# Substitutions in a minibinder against glutamate decarboxylase

The binder covered a surface of a Bacillota glutamate decarboxylase formed by a β-strand, a neighbouring helix and nearby loops, where aromatic side chains lay among polar and acidic ones. The 93-residue starting design met this surface mainly with its first two helices.

Target sequence, possibly a single domain of the enzyme: MWTVIYVSQSIETAKKLIDVLLTNKVISKLRRTNNCNGNESSCYEVLVPSTELETAQDLIFENELF

Starting design: GKKKREKKFLLKILNFFEEMFETMSDGNFPATKRTFEFQFKKAIERFADLKEYHAYFSKLWALAEKLFESSDWKKERIDVIEFIEKLKKEIEQ

Structure prediction before any mutation:
Amino acid sequence: MWTVIYVSQSIETAKKLIDVLLTNKVISKLRRTNNCNGNESSCYEVLVPSTELETAQDLIFENELF
Amino acid sequence: GKKKREKKFLLKILNFFEEMFETMSDGNFPATKRTFEFQFKKAIERFADLKEYHAYFSKLWALAEKLFESSDWKKERIDVIEFIEKLKKEIEQ
């Protein structure tokens, strides 16, 4: 099951996370949604398999992807 | 100094939490809860030496948990976002 672990209005920050996940052999998906915050802007969601959730969350913190 | 760098990192994490609550939806609600709780627990451990903000951390946790347990998360989200802004201003002083 694919689970959202990261949401950002910046595609650049989402891409940084995807690169870190790839380097650490965690597969991921990028998904764009419309009407982010009720606005016309897009939100970019990064999804990982549920089995990788804790690994991905640790990588976010360790790499300061905030 | 070291504390100045720690405060900058804490501010980045708080900005991340604020955006996460701003972009909440019924569809991403379970993921938002899991991500916030995981990252928040790591943050309080990481910033344990910033004792002046411990009461703020406790309040932020309580507000977020109230939101996650609420039948009206859209209403409760306002309190969480406003508190995050208050904490950020306190750190920036």
């Amino acid at each position: 099951m694919w689970t959202v672990i990261y949401v950002s209005q910046s595609i650049e920050t989402a891409k940084k996370l995807i690169d870190v996940l790839l380097t650490n052999k965690v597969i991921s998906k990028l998904r764009r949604t419309n009407n982010c915050n009720g606005n016309e802007s897009s939100c970019y969601e990064v999804l990982v398999p549920s089995t990788e959730l804790e690994t991905a969350q640790d990588l976010i913190f360790e790499n300061e992807l905030f | 100094g070291k504390k100045k760098r720690e405060k900058k990192f804490l501010l980045k994490i708080l900005n991340f939490f604020e955006e996460m609550f701003e972009t909440m939806s019924d569809g991403n609600f379970p993921a938002t809860k899991r991500t916030f709780e995981f990252q928040f627990k790591k943050a309080i451990e990481r910033f344990a030496d910033l004792k002046e903000y411990h009461a703020y951390f406790s309040k932020l946790w309580a507000l977020a948990e109230k939101l996650f347990e609420s039948s009206d998360w859209k209403k409760e989200r306002i309190d969480v976002i406003e508190f995050i802004e208050k904490l950020k201003k306190e750190i920036e002083q």

All structures were predicted, and every outcome was a computed assessment of the modelled interface rather than a measurement. Each trial altered the working design, the best binder up to that point, and was ranked against it.

## E22D

The binder's Glu22, in helix 1, grazed the target's loop residue Asn37. Shortening it to aspartate left the ranking essentially unchanged. Asp22 formed a backbone hydrogen bond to Asn37, which apparently added little.

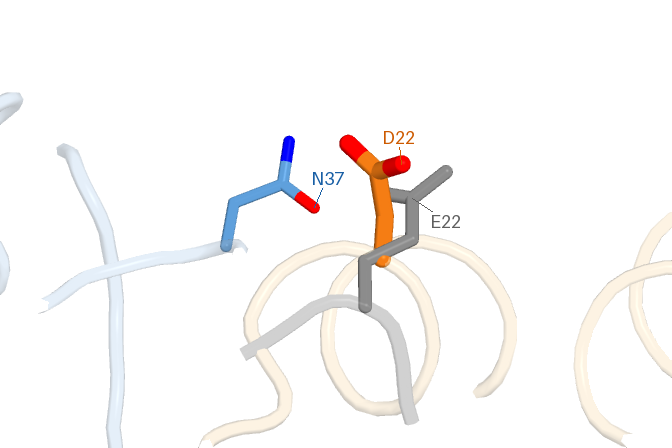
E22D beside Asn37, with the old side chain gray, the new one orange and target residues blue. The close-ups each come from a single predicted structure, whose polar contacts are dashed; the text counts only contacts that most of the models share.

## F9Y

Phe9, in binder helix 1, rested against the target's Phe61, Glu64 and Phe66. With tyrosine there, the design ranked lower. The complex could not be modelled reliably, but a hydroxyl may have been difficult to accommodate in this largely aromatic patch.

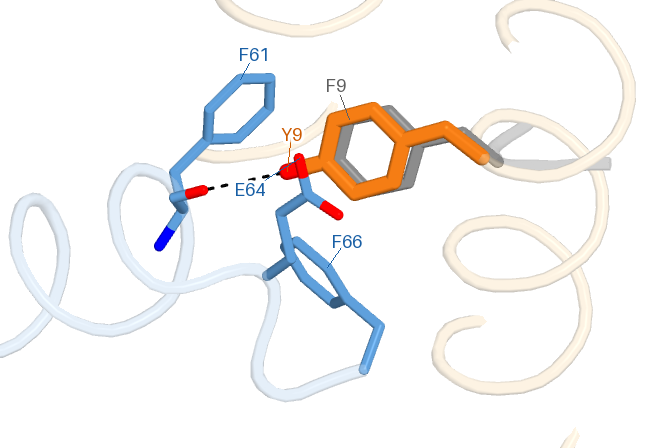
F9Y with the target's Phe61, Glu64 and Phe66.

## E19D

The binder's Glu19 lay against target Ser8 and hydrogen-bonded to the backbone of Gln9. The aspartate variant ranked about the same. It only brushed Ser8 and lost the hydrogen bond, while binder Phe38 lost contact with target Asp58, suggesting that these interactions were dispensable.

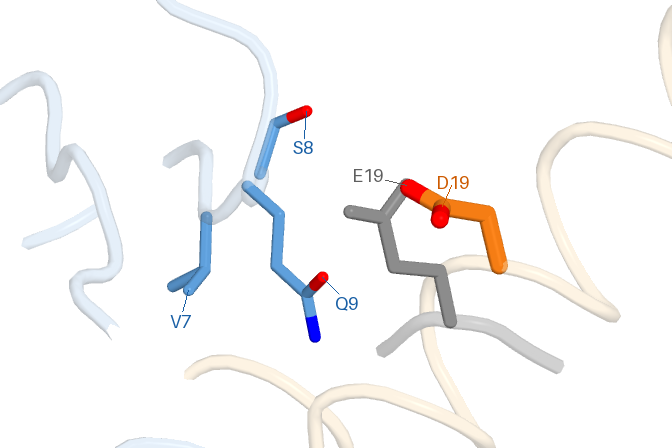
E19D with the target's Val7, Ser8 and Gln9.

## F9W

Tryptophan replaced the binder's Phe9 beside target Phe61, Glu64 and Phe66. This variant ranked far lower and had no dependable binding geometry. Together with the tyrosine result, it suggested a space that fitted phenylalanine but nothing larger.

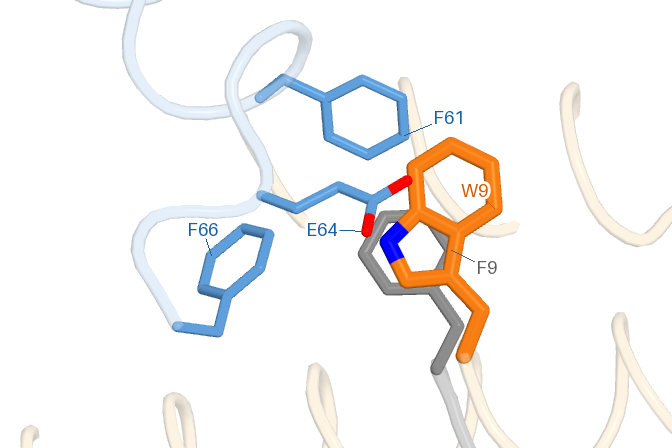
F9W with the target's Phe61, Glu64 and Phe66.

## N28V

Asn28, in binder helix 2, made glancing contact with target Val7 and Glu45. Valine made no appreciable difference to the ranking. It merely skimmed Glu45, as might be expected at the interface margin.

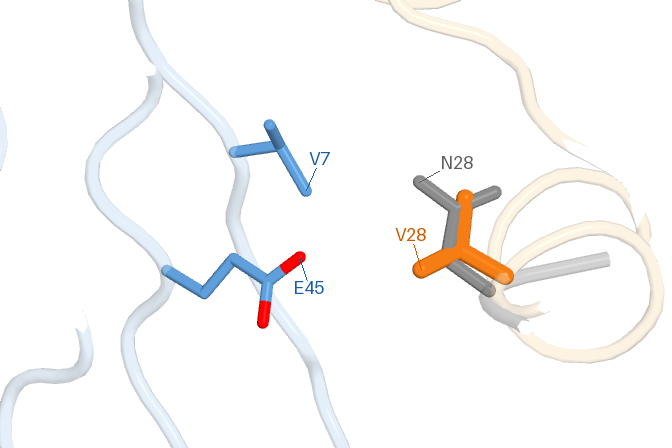
N28V with the target's Val7 and Glu45.

## F16V/Q39L

The binder's Phe16 contacted target Tyr6 and Phe66, while its Gln39 hydrogen-bonded to the side chain and backbone of target Gln57 and lay against Phe61 and Phe66. Substituting valine and leucine, respectively, ranked far lower, and the binder's placement became uncertain. Lost aromatic packing, lost hydrogen bonding or both could have been responsible.

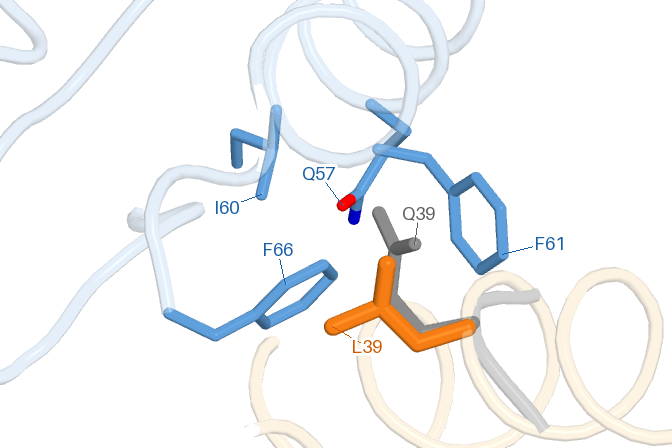
Q39L, laid onto the earlier design's pose, with target Gln57, Ile60, Phe61 and Phe66.

## A43K/R77I

Binder residues Ala43, in helix 2, and Arg77, in helix 4, had only marginal contact with target Phe61 and Asn37, respectively. The lysine and isoleucine pair ranked much lower, with no trustworthy model of the complex. The slight original contacts did not explain so large a drop.

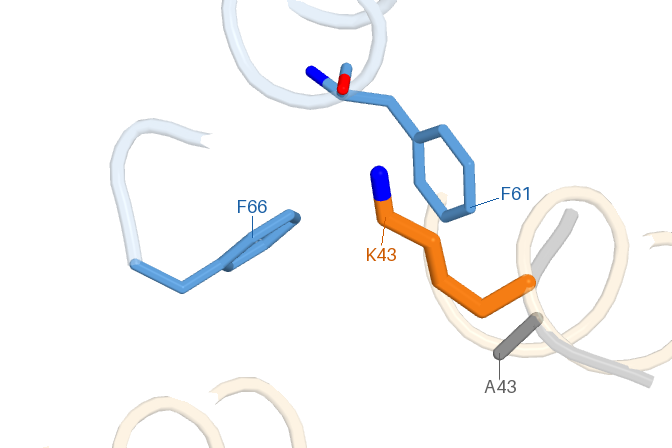
A43K, laid onto the earlier design's pose, with target Phe61 and Phe66.

## Q39R/R46E

Arginine replaced the binder's Gln39, the hydrogen-bonding partner of target Gln57, and glutamate replaced Arg46, which leaned on target Phe61. The result ranked far lower and could not be placed with confidence. Arginine may have crowded the site, or glutamate may have been unwelcome near an acidic helix.

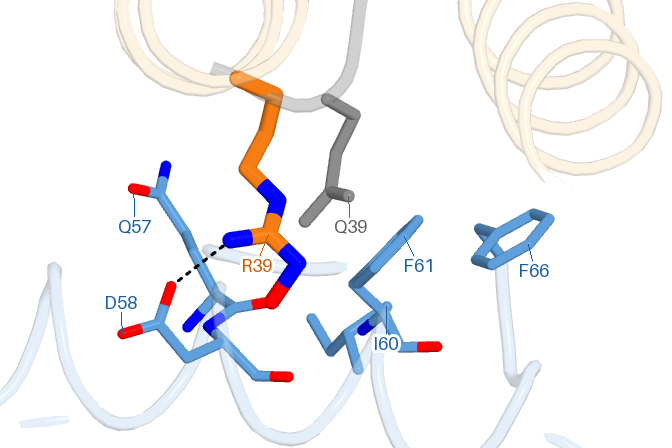
Q39R with the target's Gln57, Asp58, Ile60, Phe61 and Phe66.

## T23I

Thr23, in binder helix 1, sat against target Val7, Cys36 and Cys43. Isoleucine ranked higher, and this variant became the working design. Ile23 kept those neighbours and reached target Gln9, although binder Glu19 drew away from Ser8. A larger, nonpolar branched side chain probably filled this hydrophobic recess better.

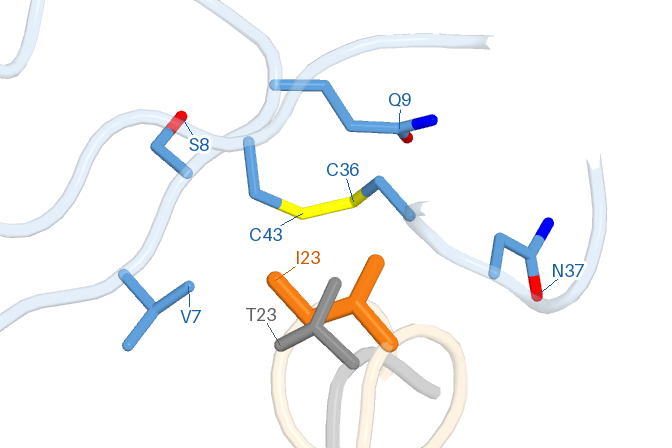
T23I with the target's Val7, Gln9, Cys36 and Cys43.

## I23Y/K42Y

Tyrosines replaced the binder's Ile23, in the recess by target Val7, and Lys42, which formed a salt bridge with target Asp58 and touched Phe61. The design ranked far lower, without a reliable bound arrangement. Crowding at position 23 and loss of the charge pair were both plausible causes.

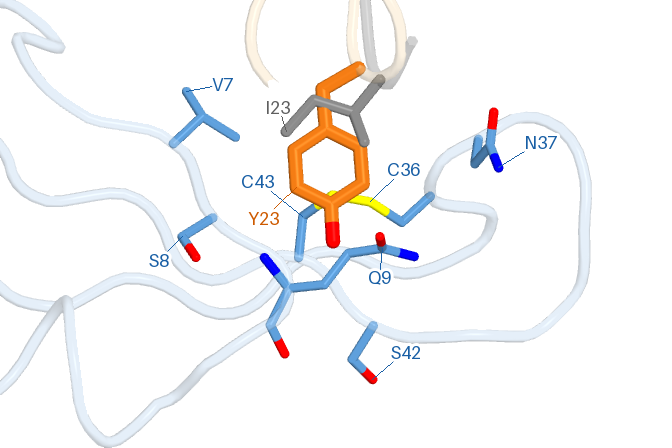
I23Y, laid onto the earlier design's pose, with target Val7, Gln9, Cys36 and Cys43.

## F16L/F38L

The binder's Phe16 adjoined target Tyr6 and Phe66, and its Phe38 lay along Glu54, Gln57 and Asp58 of the target helix. Changing both to leucine ranked far lower and left the pose unresolved. Leucine may have lacked the breadth of a ring at either site or both.

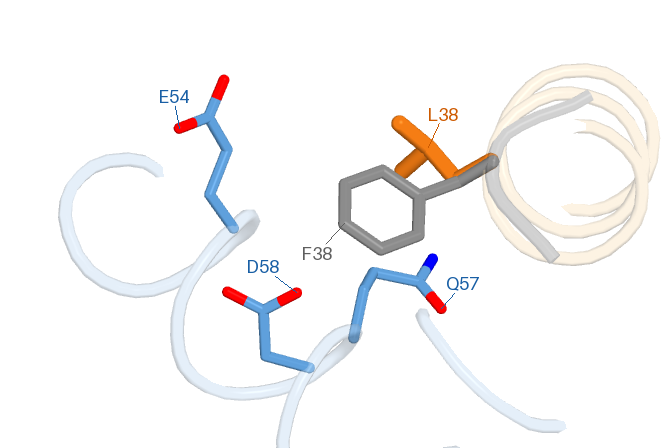
F38L, laid onto the earlier design's pose, with target Glu54, Gln57 and Asp58.

## Q39F

Binder Gln39, hydrogen-bonded to target Gln57 beside Phe61 and Phe66, was changed on its own to phenylalanine. The variant ranked lower. The ring contacted those residues and Ile60, but the hydrogen bonds disappeared, as did the one from binder Thr35 to Gln57. Extra hydrophobic contact seemingly could not replace this polar network.

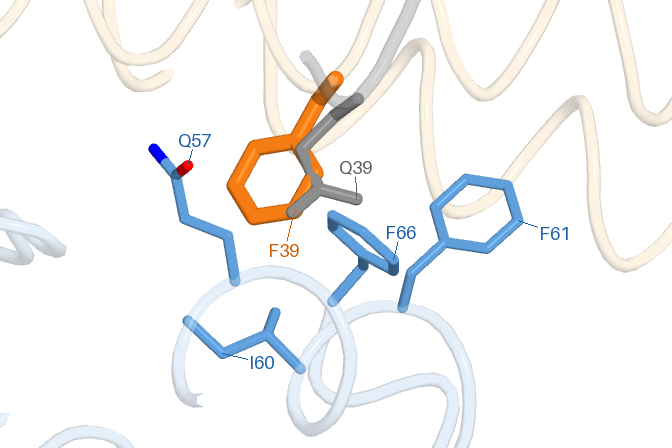
Q39F with the target's Gln57, Ile60, Phe61 and Phe66.

## I23F

The binder's Ile23 contacted target Val7, Gln9, Cys36 and Cys43. Phenylalanine in its place ranked lower. It kept the same partners, and binder Glu22 and Arg77 even gained hydrogen bonds to target Asn37. The contacts therefore did not explain the decline, although a rigid ring may have fitted less well.

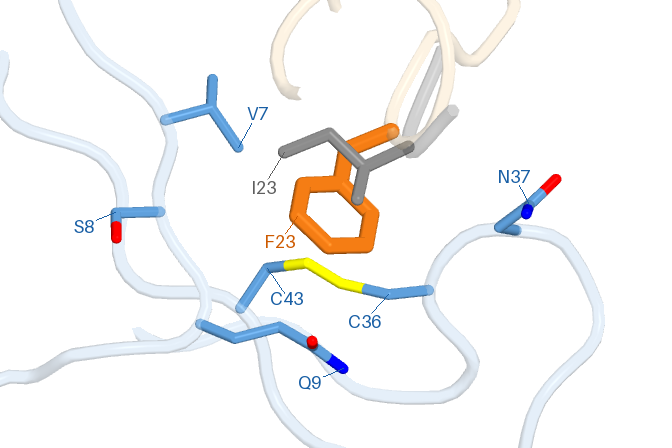
I23F with the target's Val7, Gln9, Cys36, Asn37 and Cys43.

## K12M

Lys12, in binder helix 1, lay across target Phe66. Methionine ranked level with it and preserved the contact, implying that the long flexible chain mattered more than the charge.

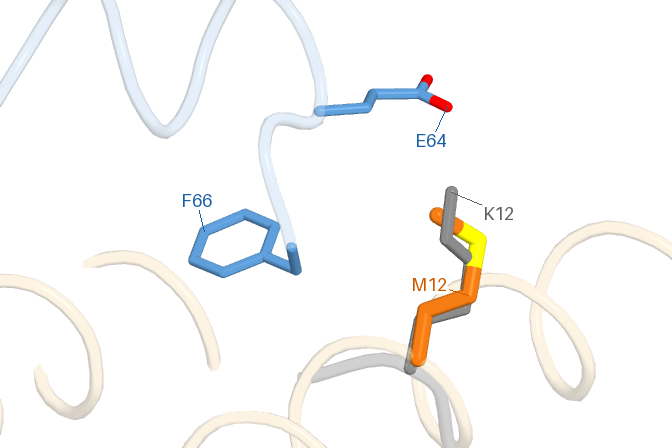
K12M with the target's Glu64 and Phe66.

## F16Q/E22D

Glutamine replaced binder Phe16, beside target Tyr6 and Phe66, and aspartate replaced Glu22, at the fringe near target Asn37. This combination ranked far lower. Gln16 retained its neighbours and added a hydrogen bond to the target's Val7 backbone, while Asp22 settled against Asn37. Binder Thr35 and Gln39 shifted hydrogen bonds from Gln57 to the target strand, and Phe38 left Asp58. Because E22D alone had been neutral on the starting design, losing the Phe16 ring was the likelier cause.

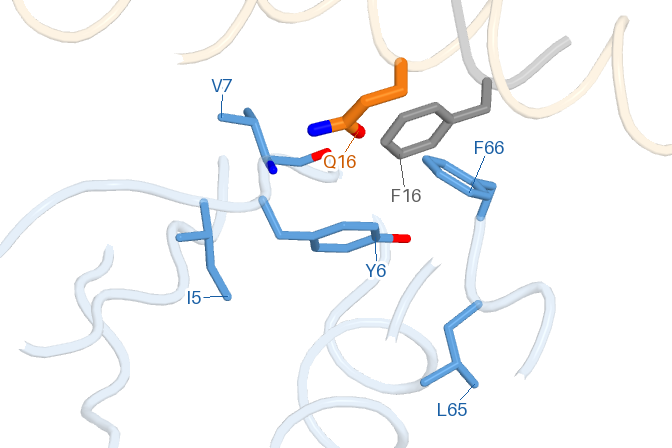
F16Q with the target's Tyr6, Val7 and Phe66.

## A31D

Ala31, in binder helix 2, touched Val4 of the target strand. With aspartate, the ranking held steady. The contact persisted, perhaps because the carboxylate could remain exposed to solvent.

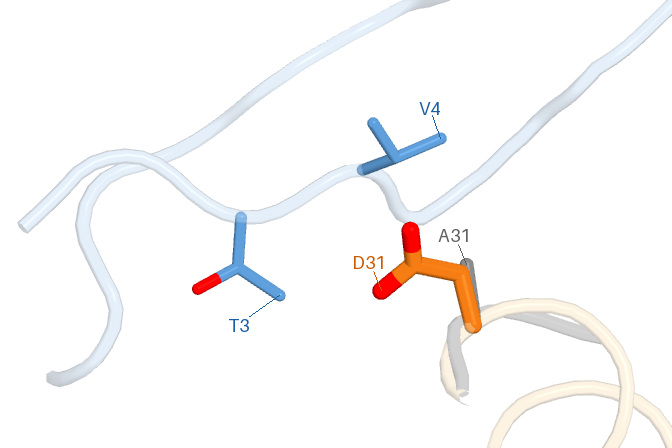
A31D with the target's Thr3 and Val4.

## Q39Y

Tyrosine was tried in place of binder Gln39, which bridged target Gln57, Phe61 and Phe66. It ranked lower. Tyr39 kept a hydrogen bond to the Gln57 backbone and reached Ile60, but neither it nor binder Thr35 bonded to the Gln57 side chain. As with phenylalanine, a ring appeared to disrupt the polar network.

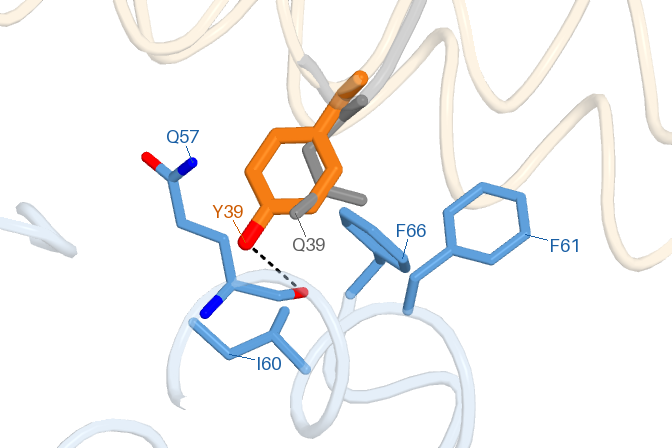
Q39Y with the target's Gln57, Ile60, Phe61 and Phe66.

## M20K/F38Y

Binder Met20, which had no persistent target contact, became lysine, and Phe38, alongside target Glu54, Gln57 and Asp58, became tyrosine. The pair ranked far higher and was carried forward as the working design. Lys20 hydrogen-bonded to the target's Val7 backbone, while Tyr38 preserved the ring's contacts and hydrogen-bonded to Asp58. Both plausibly supplied donors to available oxygens, but their contributions were not separated.

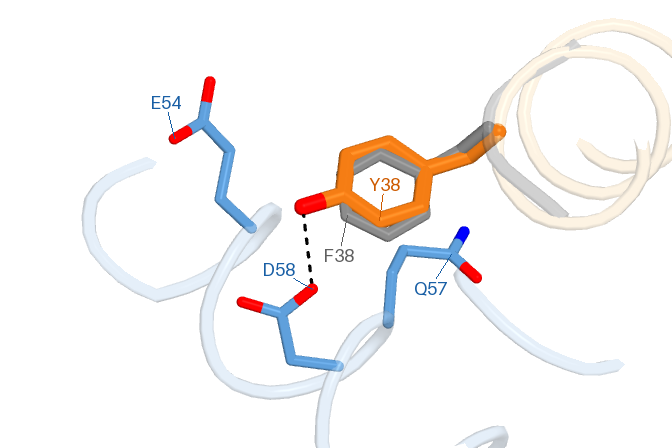
F38Y with the target's Glu54, Gln57 and Asp58.

## E22K/Q39F

Lysine replaced binder Glu22, on the edge near target Asn37, and phenylalanine replaced Gln39, the partner of target Gln57. The variant ranked far lower. Lys22 remained peripheral, and Phe39 again traded hydrogen bonds for contact with Ile60. Binder Thr35 lost its bonds to Gln57 and the Ile5 backbone, and Tyr38 parted from Glu54. This resembled the earlier Q39F result, although E22K may have contributed.

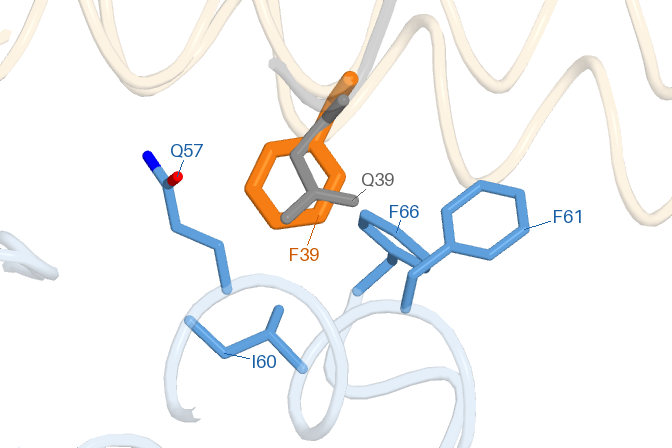
Q39F with the target's Gln57, Ile60, Phe61 and Phe66.

## What the target asked of a binder

The best design carried M20K/T23I/F38Y and ranked far higher than the start, with a confidently predicted interface.

Final design: GKKKREKKFLLKILNFFEEKFEIMSDGNFPATKRTFEYQFKKAIERFADLKEYHAYFSKLWALAEKLFESSDWKKERIDVIEFIEKLKKEIEQ

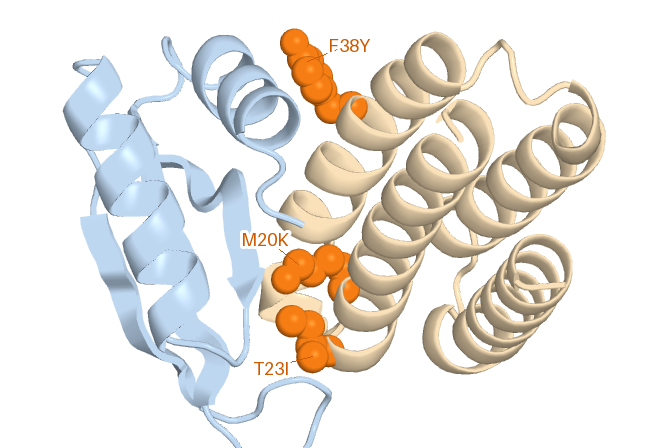
The final complex, with the target pale blue, the binder pale orange and side chains that differ from the start as orange spheres.

The predictions favored a hydrophobic face on binder helix 1, with Phe9, Ile13 and Phe16 covering the target's Tyr6, Phe61 and Phe66, and a branched aliphatic Ile23 against Val7, Cys36 and Cys43. On helix 2 they favored Gln39, which joined Thr35 in hydrogen-bonding to target Gln57, and the best design retained the salt bridge from Lys42 to target Asp58. They also favored, as a pair, the donors Lys20 at the target's Val7 backbone and Tyr38 at Asp58.

Binder positions 12, 19, 22, 28 and 31 each tolerated the single substitution tried. The predictions argued against larger rings at position 9, aromatic residues at 23 and 39 and, on evidence from paired substitutions only, removing the ring at 16.